The surface this antibody Fv covers on bacterial large ribosomal subunit protein uL29 is mostly helical, with an adjoining loop, and mixes charged residues, glutamines and hydrophobic side chains.

Target: MKAEDIKGKTADELKKMLVDLKQQQMTLRFQKAGGQLSNTAQIRGLRRDIARIQTVLEQQKGGPTAAKAKSPKSAKKTKAA

Starting Fv: VH: QVQLQQSGPELVRPGASVKMSCKASGYSLTTYPIHWVKQRPGQALEWIGMIWPQSGVITLNQKFRGKATLNVDKSSNTAYMQLSSLTSEDSAVYYCARLLRATSYWGQGTTLTVSS VL: DIQMTQSPASLSASVGETVTITCRASENIGKYLTWYQQKQGKSPQLLVYNADILDEGVPSRFSGSGSGTQFSLKINSLQPEDFGGYFCQHHYGASVTFGGGTKLEVK

Predicted starting complex, target first:
């Protein structure tokens, strides 16, 4: 997963991506336990991607400026009526 | 924006094979598995299987072993499914989909008609 | 494989009624269950994920509940646009199974 896949995403979009990546981890673990051809590189990649997204989410929560308008993120915010 | 664009309707004779496509846009196909789903008119959805595009690893529903073959062309960001030895029971709408826990994206479906 | 048993297969109701559709998994799947709506001739639309979380833009008259092996989709105060097909799906393990579906028809 590249930085551009994370760029411009809201916190809610990133949380949904985390849920989906963790579900993919589970699926690959079941396939590996079932004796399928190894997806070992993909499992490692998923672990790295999960860690990246968690870091970005933590930065958005805790005060690092990465969650603020310093990067060119969508200025239009998700405002529910 | 994630989209899955499927190939157009197919009219084929019994005993033939057909290959249908599913082009992904808005993301790299290699990131997530692609699922294929069958739906006969007025009937339930049947999971055919999935392919992990990066590794080529396939999981098929046992009902479709020998019937369906799944492939991916990474350079064109397109998934393919081939159905062989067609009968009237294969007449259905076929969906490609990215089926995840918190999100799902479905193609518009490809209608296959098998008639003599 | 994990089998999903959905009931009822069809359901007649009037606008304004409340209906409940159920799915049962043959094994404990936690909350790895999704509900879809499918209008005739259209692709399925996500309603509820993780058993009880409404997807963005889904009206609050829809609600999901359950975990483990028993799950429900409830539609309060049916609207004309709610008639159509509904089905569940699990995401547990290395395979996917759909429920048999429910046709919700106007009485």
């Amino acid at each position: 997963m590249k930085a551009e896949d994370i760029k411009g995403k809201t916190a809610d979009e990133l949380k949904k991506m985390l849920v989906d990546l963790k579900q993919q981890q589970m699926t690959l673990r079941f396939q590996k336990a079932g004796g399928q051809l190894s997806n070992t590189a993909q499992i490692r990649g998923l672990r790295r991607d999960i860690a990246r997204i968690q870091t970005v989410l933590e930065q958005q929560k805790g005060g690092p400026t990465a969650a603020k308008a310093k990067s060119p993120k969508s200025a239009k915010k998700t405002k529910a009526a | 924006q994630v989209q899955l664009q499927q190939s157009g309707p197919e009219l084929v004779r019994p005993g033939a094979s057909v290959k249908m496509s599913c082009k992904a846009s808005g993301y790299s196909l290699t990131t997530y598995p692609i699922h294929w789903v069958k739906q006969r008119p007025g009937q339930a959805l049947e999971w055919i299987g999935m392919i992990w595009p990066q590794s080529g690893v396939i999981t098929l529903n046992q009902k479709f072993r020998g019937k369906a073959t799944l492939n991916v062309d990474k350079s064109s960001n397109t998934a393919y499914m081939q159905l062989s030895s067609l009968t009237s029971e294969d007449s259905a709408v076929y969906y490609c989909a990215r089926l995840l826990r918190a999100t799902s994206y479905w193609g518009q479906g490809t209608t296959l008609t098998v008639s003599s | 494989d994990i089998q999903m048993t959905q009931s009822p297969a069809s359901l007649s109701a009037s606008v304004g009624e409340t209906v409940t559709i159920t799915c049962r998994a043959s094994e404990n799947i936690g909350k790895y269950l999704t509900w879809y709506q499918q209008k005739q001739g259209k692709s399925p639309q996500l309603l509820v994920y993780n058993a009880d979380i409404l997807d963005e833009g889904v009206p609050s008259r829809f609600s999901g509940s359950g975990s483990g092996t028993q799950f429900s989709l409830k539609i309060n105060s049916l609207q004309p646009e709610d008639f159509g097909g509904y089905f569940c799906q699990h995401h547990y393990g290395a395979s996917v199974t759909f429920g048999g579906g429910t046709k919700l028809e106007v009485k």

All structures and outcomes here are computed predictions, untested by experiment. Numbering is sequential along each chain; binder residues carry VH or VL, and unprefixed residues are the target's. Each variant is built on and compared with the reference, the best design so far.

VH Leu100Arg replaces a CDR-H3 leucine resting against Asp20 and Gln24. The predicted binding outlook is negative. No reliable pose emerges; despite the nearby acid, arginine may be too long or too costly to bury.

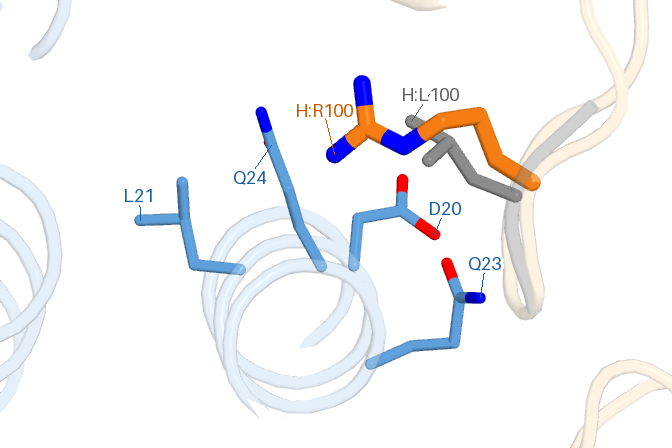
VH Leu100Arg, old side chain gray and new orange, with target Asp20, Leu21, Gln23 and Gln24 in blue. Here and below, any dashes link polar atoms that lie close in one sampled model; some don't hold up in repeat predictions, and the text doesn't count them.

VH Thr31Pro/Leu100Met/Thr103Gln with VL His91Asn changes that leucine, a CDR-H1 threonine grazing Gln24, a CDR-H3 threonine hydrogen-bonded to Asp20, and a CDR-L3 histidine against Gln23. This is expected to make an essentially unchanged binder. VH Met100 and VH Gln103 preserve the old interactions, suggesting adequate substitutes, while added backbone hydrogen bonds bring no net gain.

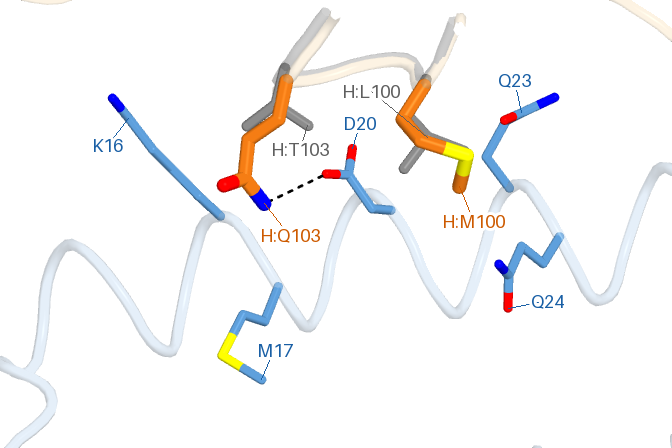
VH Leu100Met/Thr103Gln near Lys16, Asp20, Gln23 and Gln24.

VH Thr31Ala trims the threonine grazing Gln24. Put simply, the Fv is predicted to stick about as before. Alanine grazes it too, so this side chain probably contributes little.

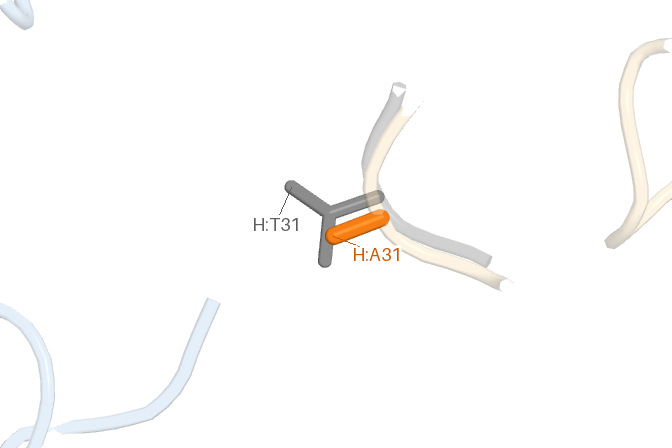
VH Thr31Ala, with no target residue close enough to draw.

VH Thr103Ile with VL Tyr49Phe/Gly93Asp changes the threonine bonded to Asp20, a framework tyrosine against Lys16, and a CDR-L3 glycine whose backbone bonds to Thr27. With these in place, modelled engagement is far worse than the reference's, with no dependable pose. Losing the threonine hydroxyl or crowding the glycine site could be responsible.

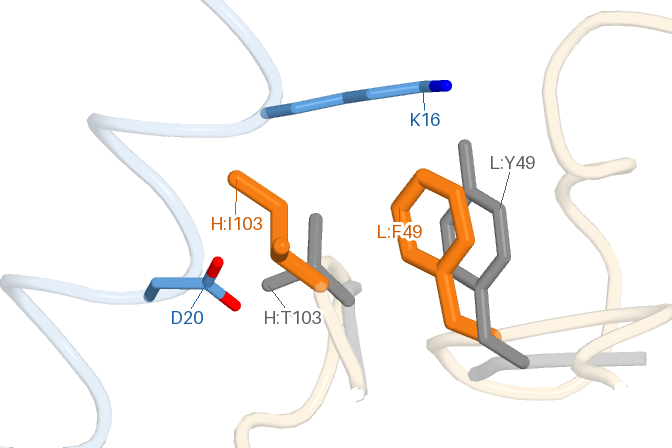
VH Thr103Ile and VL Tyr49Phe near Lys16 and Asp20.

VH Leu100Phe/Arg101Tyr/Ala102Gln rewrites a CDR-H3 stretch that covers Lys16, Val19, Gln23 and Gln24 and holds Asp20 through its backbone. The computed binding outlook is negative. The Fv cannot be placed reliably; perhaps the added bulk keeps that backbone from Asp20.

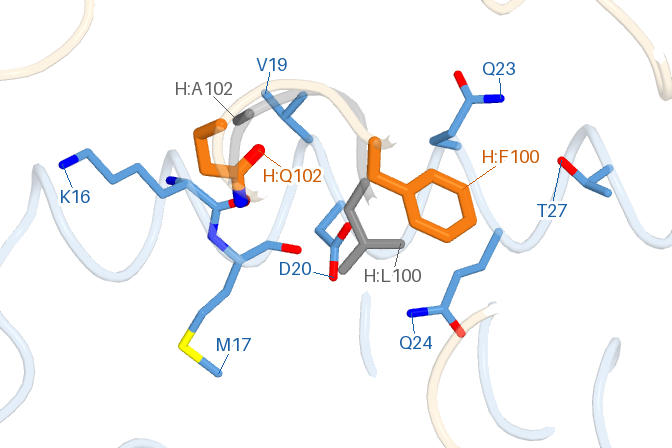
VH Leu100Phe/Ala102Gln near Lys16, Val19, Asp20 and Gln24.

VH Leu100Ile swaps the leucine against Asp20 and Gln24 for its isomer. Against this target, that makes for a comparable predicted binder. Isoleucine touches Asp20 and Gln23, and its similar size and hydrophobicity probably explain the tolerance.

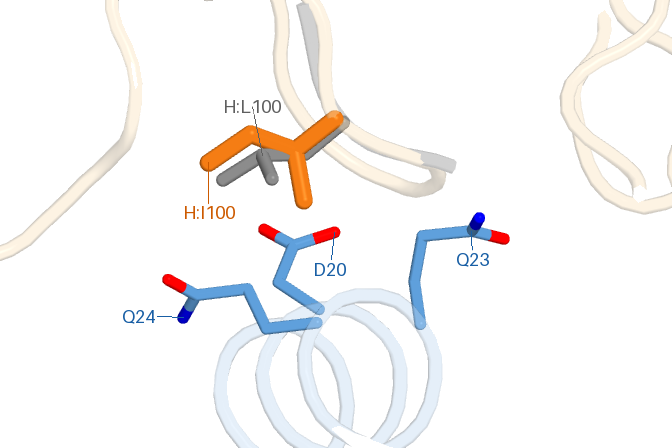
VH Leu100Ile near Asp20, Gln23 and Gln24.

VH Tyr32Leu/Arg101Lys with VL Tyr49Phe/Tyr92Arg alters heavy-chain contacts with Gln24, Val19 and Gln23, and light-chain contacts with Lys16, Met26 and Phe30. The Fv is predicted to stick less tightly. Without a trustworthy pose the cause is unclear, though arginine may suit the greasy Met26 and Phe30 patch poorly.

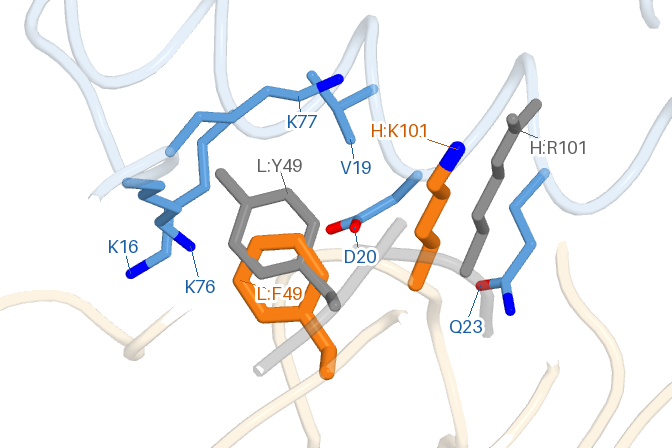
VH Arg101Lys and VL Tyr49Phe near Lys16, Val19, Asp20 and Gln23.

VH Gln54Glu/Val57Gln with VL Val96Thr changes a CDR-H2 valine lying against Gln36 and two residues without steady target contact. With these in place, predicted engagement improves, and this becomes the reference. VH Gln57 hydrogen-bonds to Gln31 and the Gln36 backbone and touches Leu37, while VH Ser55 gains a bond to Gln42. An amide plausibly suits this polar loop, though the other changes, still out of contact, may contribute.

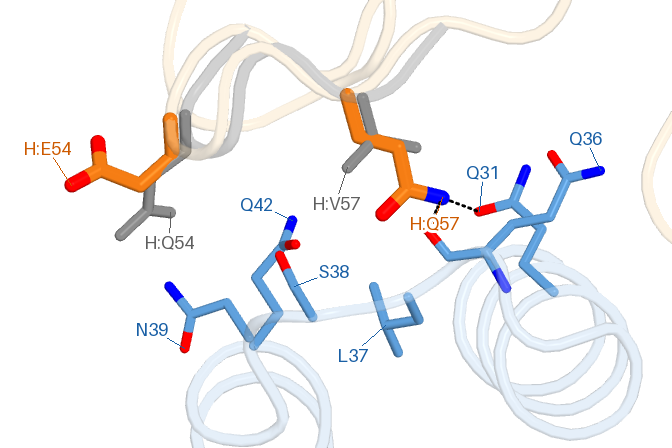
VH Gln54Glu/Val57Gln near Gln31, Gln36, Leu37 and Gln42.

VL Gly93Pro replaces the glycine whose backbone bonds to Thr27. It makes for a worse predicted binder. Proline touches Phe30, but the Thr27 bond disappears, as does VL Tyr92's contact with Phe30. The loop probably needs glycine's flexibility or small size.

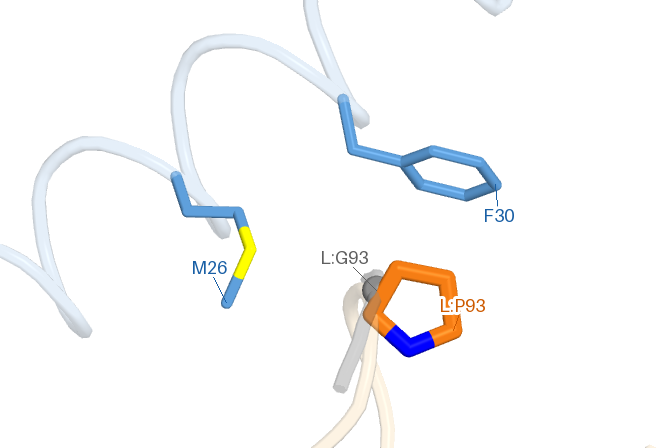
VL Gly93Pro near Met26 and Phe30.

VL Tyr49Ala removes the ring lying against Lys16. Put simply, the Fv is expected to hold on about as before, and the reference stays. The ring contact and VL Asp55's salt bridge to Lys16 both go, while VH Thr103 now touches that lysine, possibly compensating.

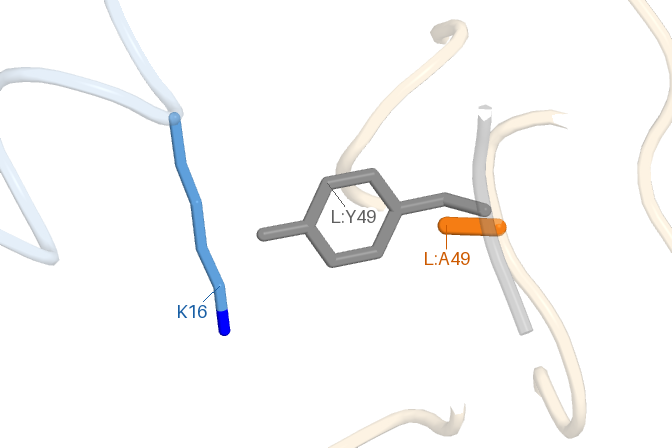
VL Tyr49Ala near Lys16.

VH Tyr32Phe/Ser55Gly with VL Tyr32Trp changes a tyrosine now only brushing Met1, Leu21 and Gln24, the serine bonded to Gln42, and a CDR-L1 tyrosine against Gln23 and Met26. The predicted binding outlook is negative. Both new rings make contact, but VH Gly55 does not; the lost serine bond or a looser CDR-H2 may be the cost.

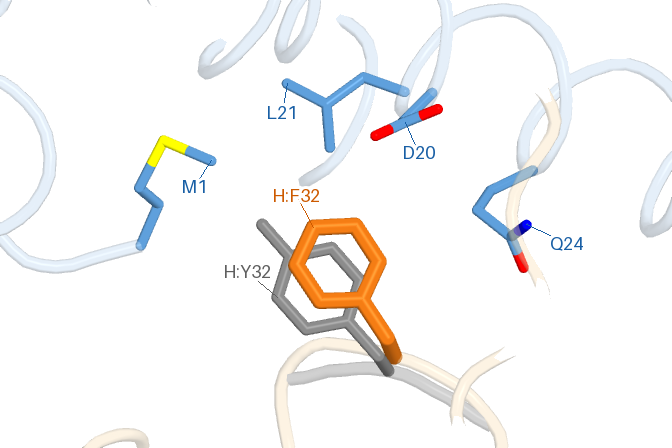
VH Tyr32Phe near Met1, Asp20, Leu21 and Gln24.

VH Ser55Thr/Ile58Val/Leu100Gly with VL Asp55Glu changes that same serine, an isoleucine skimming Gln36, the leucine against Asp20 and Gln24, and the aspartate paired with Lys16. The result is a better predicted binder and the new reference. VH Thr55 meets Asn39, VH Val58 has no steady contact, VH Gly100 only grazes the helix, and VL Glu55 keeps the salt bridge. VH Ala102 gains a backbone bond to Lys16, so glycine may let CDR-H3 settle, although no change is isolated.

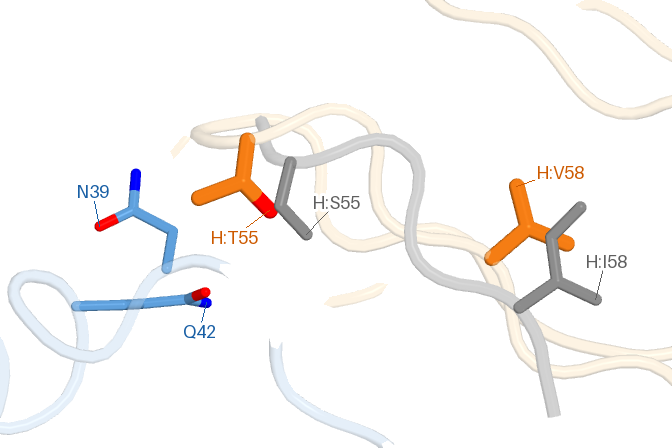
VH Ser55Thr/Ile58Val near Asn39 and Gln42.

VH Gln57Leu/Gly100Tyr with VL Tyr32Phe replaces the glutamine bonded to Gln31 and Gln36, the glycine skimming Asp20 and Gln23, and the tyrosine against Gln23 and Met26. The Fv is predicted to stick far less tightly. VL Phe32 keeps its contacts, but leucine cannot make the amide's hydrogen bonds. VH Tyr100 presses against the helix while VH Arg101 loses its backbone bond to Asp20, suggesting that the ring displaces the loop.

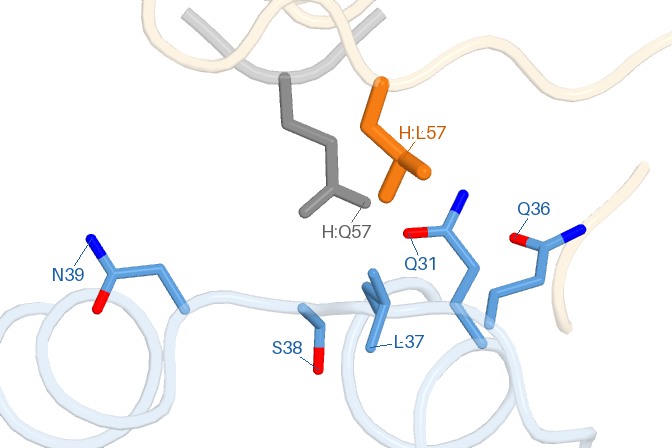
VH Gln57Leu near Gln31, Gln36 and Leu37.

VH Pro33Ala replaces a CDR-H1 proline resting against Gln24. With alanine in place, modelled engagement improves, and the change is carried forward. The backbones of VH Ala33 and VH Thr31 now bond to Gln24, and VH Glu54 reaches Ala41 and Gln42, though the backbone bond to Lys16 goes. Alanine has the backbone NH that proline lacks, a likely reason for the gain.

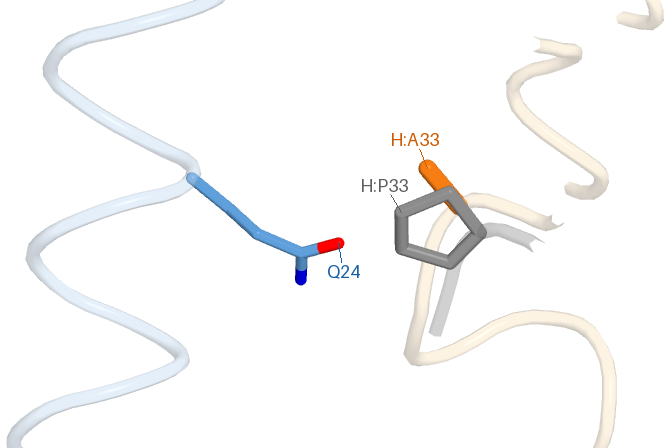
VH Pro33Ala near Gln24.

VH Arg101Lys changes the arginine that lies across Val19 and Gln23 and bonds to Asp20 through its backbone. The computed binding outlook is strongly negative, and no credible pose remains. Charge is conserved, so arginine's reach or flat guanidinium group probably matters.

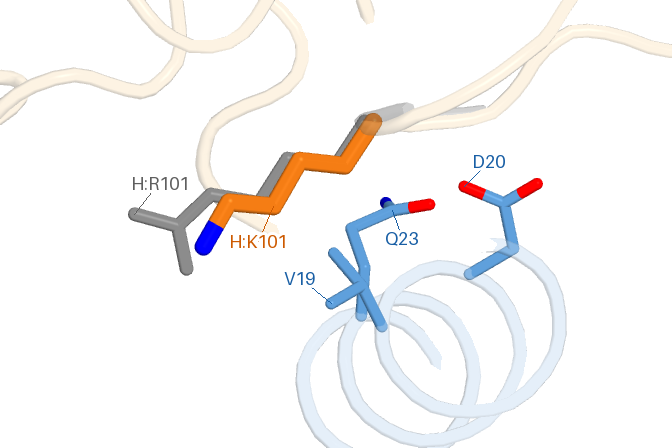
VH Arg101Lys laid onto the reference's pose, near Val19, Asp20 and Gln23.

VH Gln57His/Thr103Tyr with VL Ala94Phe changes a glutamine now against Asn39, the threonine holding Lys16 and Asp20, and a CDR-L3 alanine against Phe30 and Gln31. This makes for a far worse predicted binder. Its placement is uncertain, but rings may overcrowd sites that held small residues.

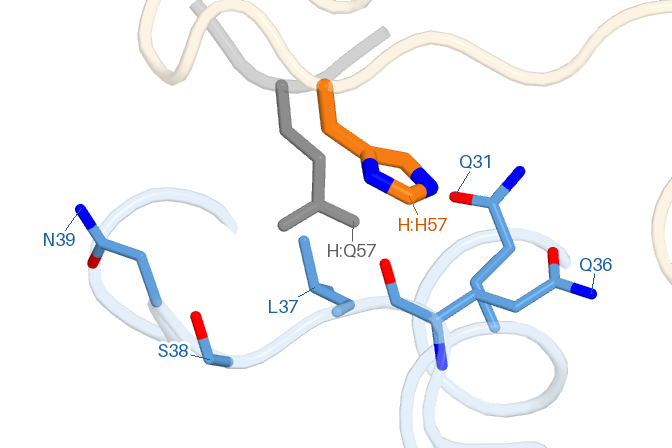
VH Gln57His near Gln31, Gln36, Leu37 and Asn39.

VH Tyr32Gln/Ala102Asp with VL Tyr32His/Ala94Ser makes polar replacements at heavy-chain contacts with Leu21, Gln24, Lys16 and Val19, and light-chain contacts with Gln23, Met26, Phe30 and Gln31. Put simply, the Fv is expected to stick much less tightly. No convincing pose forms; lost hydrophobic packing and repulsion between VH Asp102 and Asp20 are both plausible causes.

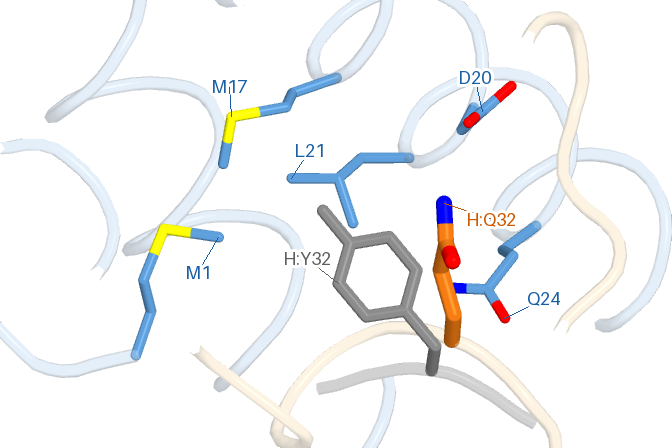
VH Tyr32Gln laid onto the reference's pose, near Met1, Leu21 and Gln24.

The best design overall carries VH Pro33Ala/Gln54Glu/Ser55Thr/Val57Gln/Ile58Val/Leu100Gly and VL Asp55Glu/Val96Thr. It is predicted to bind far better than the start, with a confidently modelled interface.

Final Fv: VH: QVQLQQSGPELVRPGASVKMSCKASGYSLTTYAIHWVKQRPGQALEWIGMIWPETGQVTLNQKFRGKATLNVDKSSNTAYMQLSSLTSEDSAVYYCARLGRATSYWGQGTTLTVSS VL: DIQMTQSPASLSASVGETVTITCRASENIGKYLTWYQQKQGKSPQLLVYNADILEEGVPSRFSGSGSGTQFSLKINSLQPEDFGGYFCQHHYGASTTFGGGTKLEVK

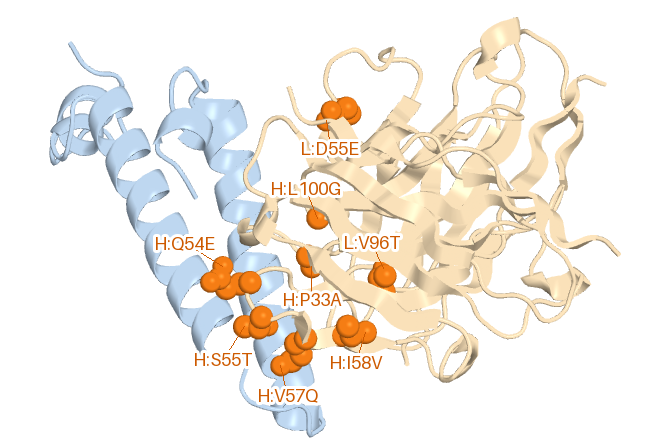
The final complex, target pale blue and binder pale orange, with side chains that differ from the start as orange spheres.

The predictions favor a binder that brings its backbone close to the target's polar side chains. CDR-H3 holds Asp20 through VH Arg101, a small VH Ala102 and a hydrogen-bonding VH Thr103, with glycine or an aliphatic residue at VH position 100. VH Ala33 offers its backbone to Gln24, and polar residues at VH positions 54, 55, 57 and 59 meet the stretch from Gln31 to Gln42.

Aromatics supply much of the packing: VH Trp52, never varied, against Thr27 and Leu28, VH Tyr32 against Leu21, and VL Tyr32 and VL Tyr92 around Met26. Small VL Gly93 and VL Ala94 fit beside Thr27 and Phe30, and VL Glu55 pairs with Lys16, where the VL Tyr49 ring appears dispensable.

The predictions most clearly disfavor lysine at VH 101, arginine at VH 100, and proline at VH 33 or VL 93. Rings at VH 100 or 103 and an acid at VH 102 also look unfavorable, though that evidence comes only from combined changes.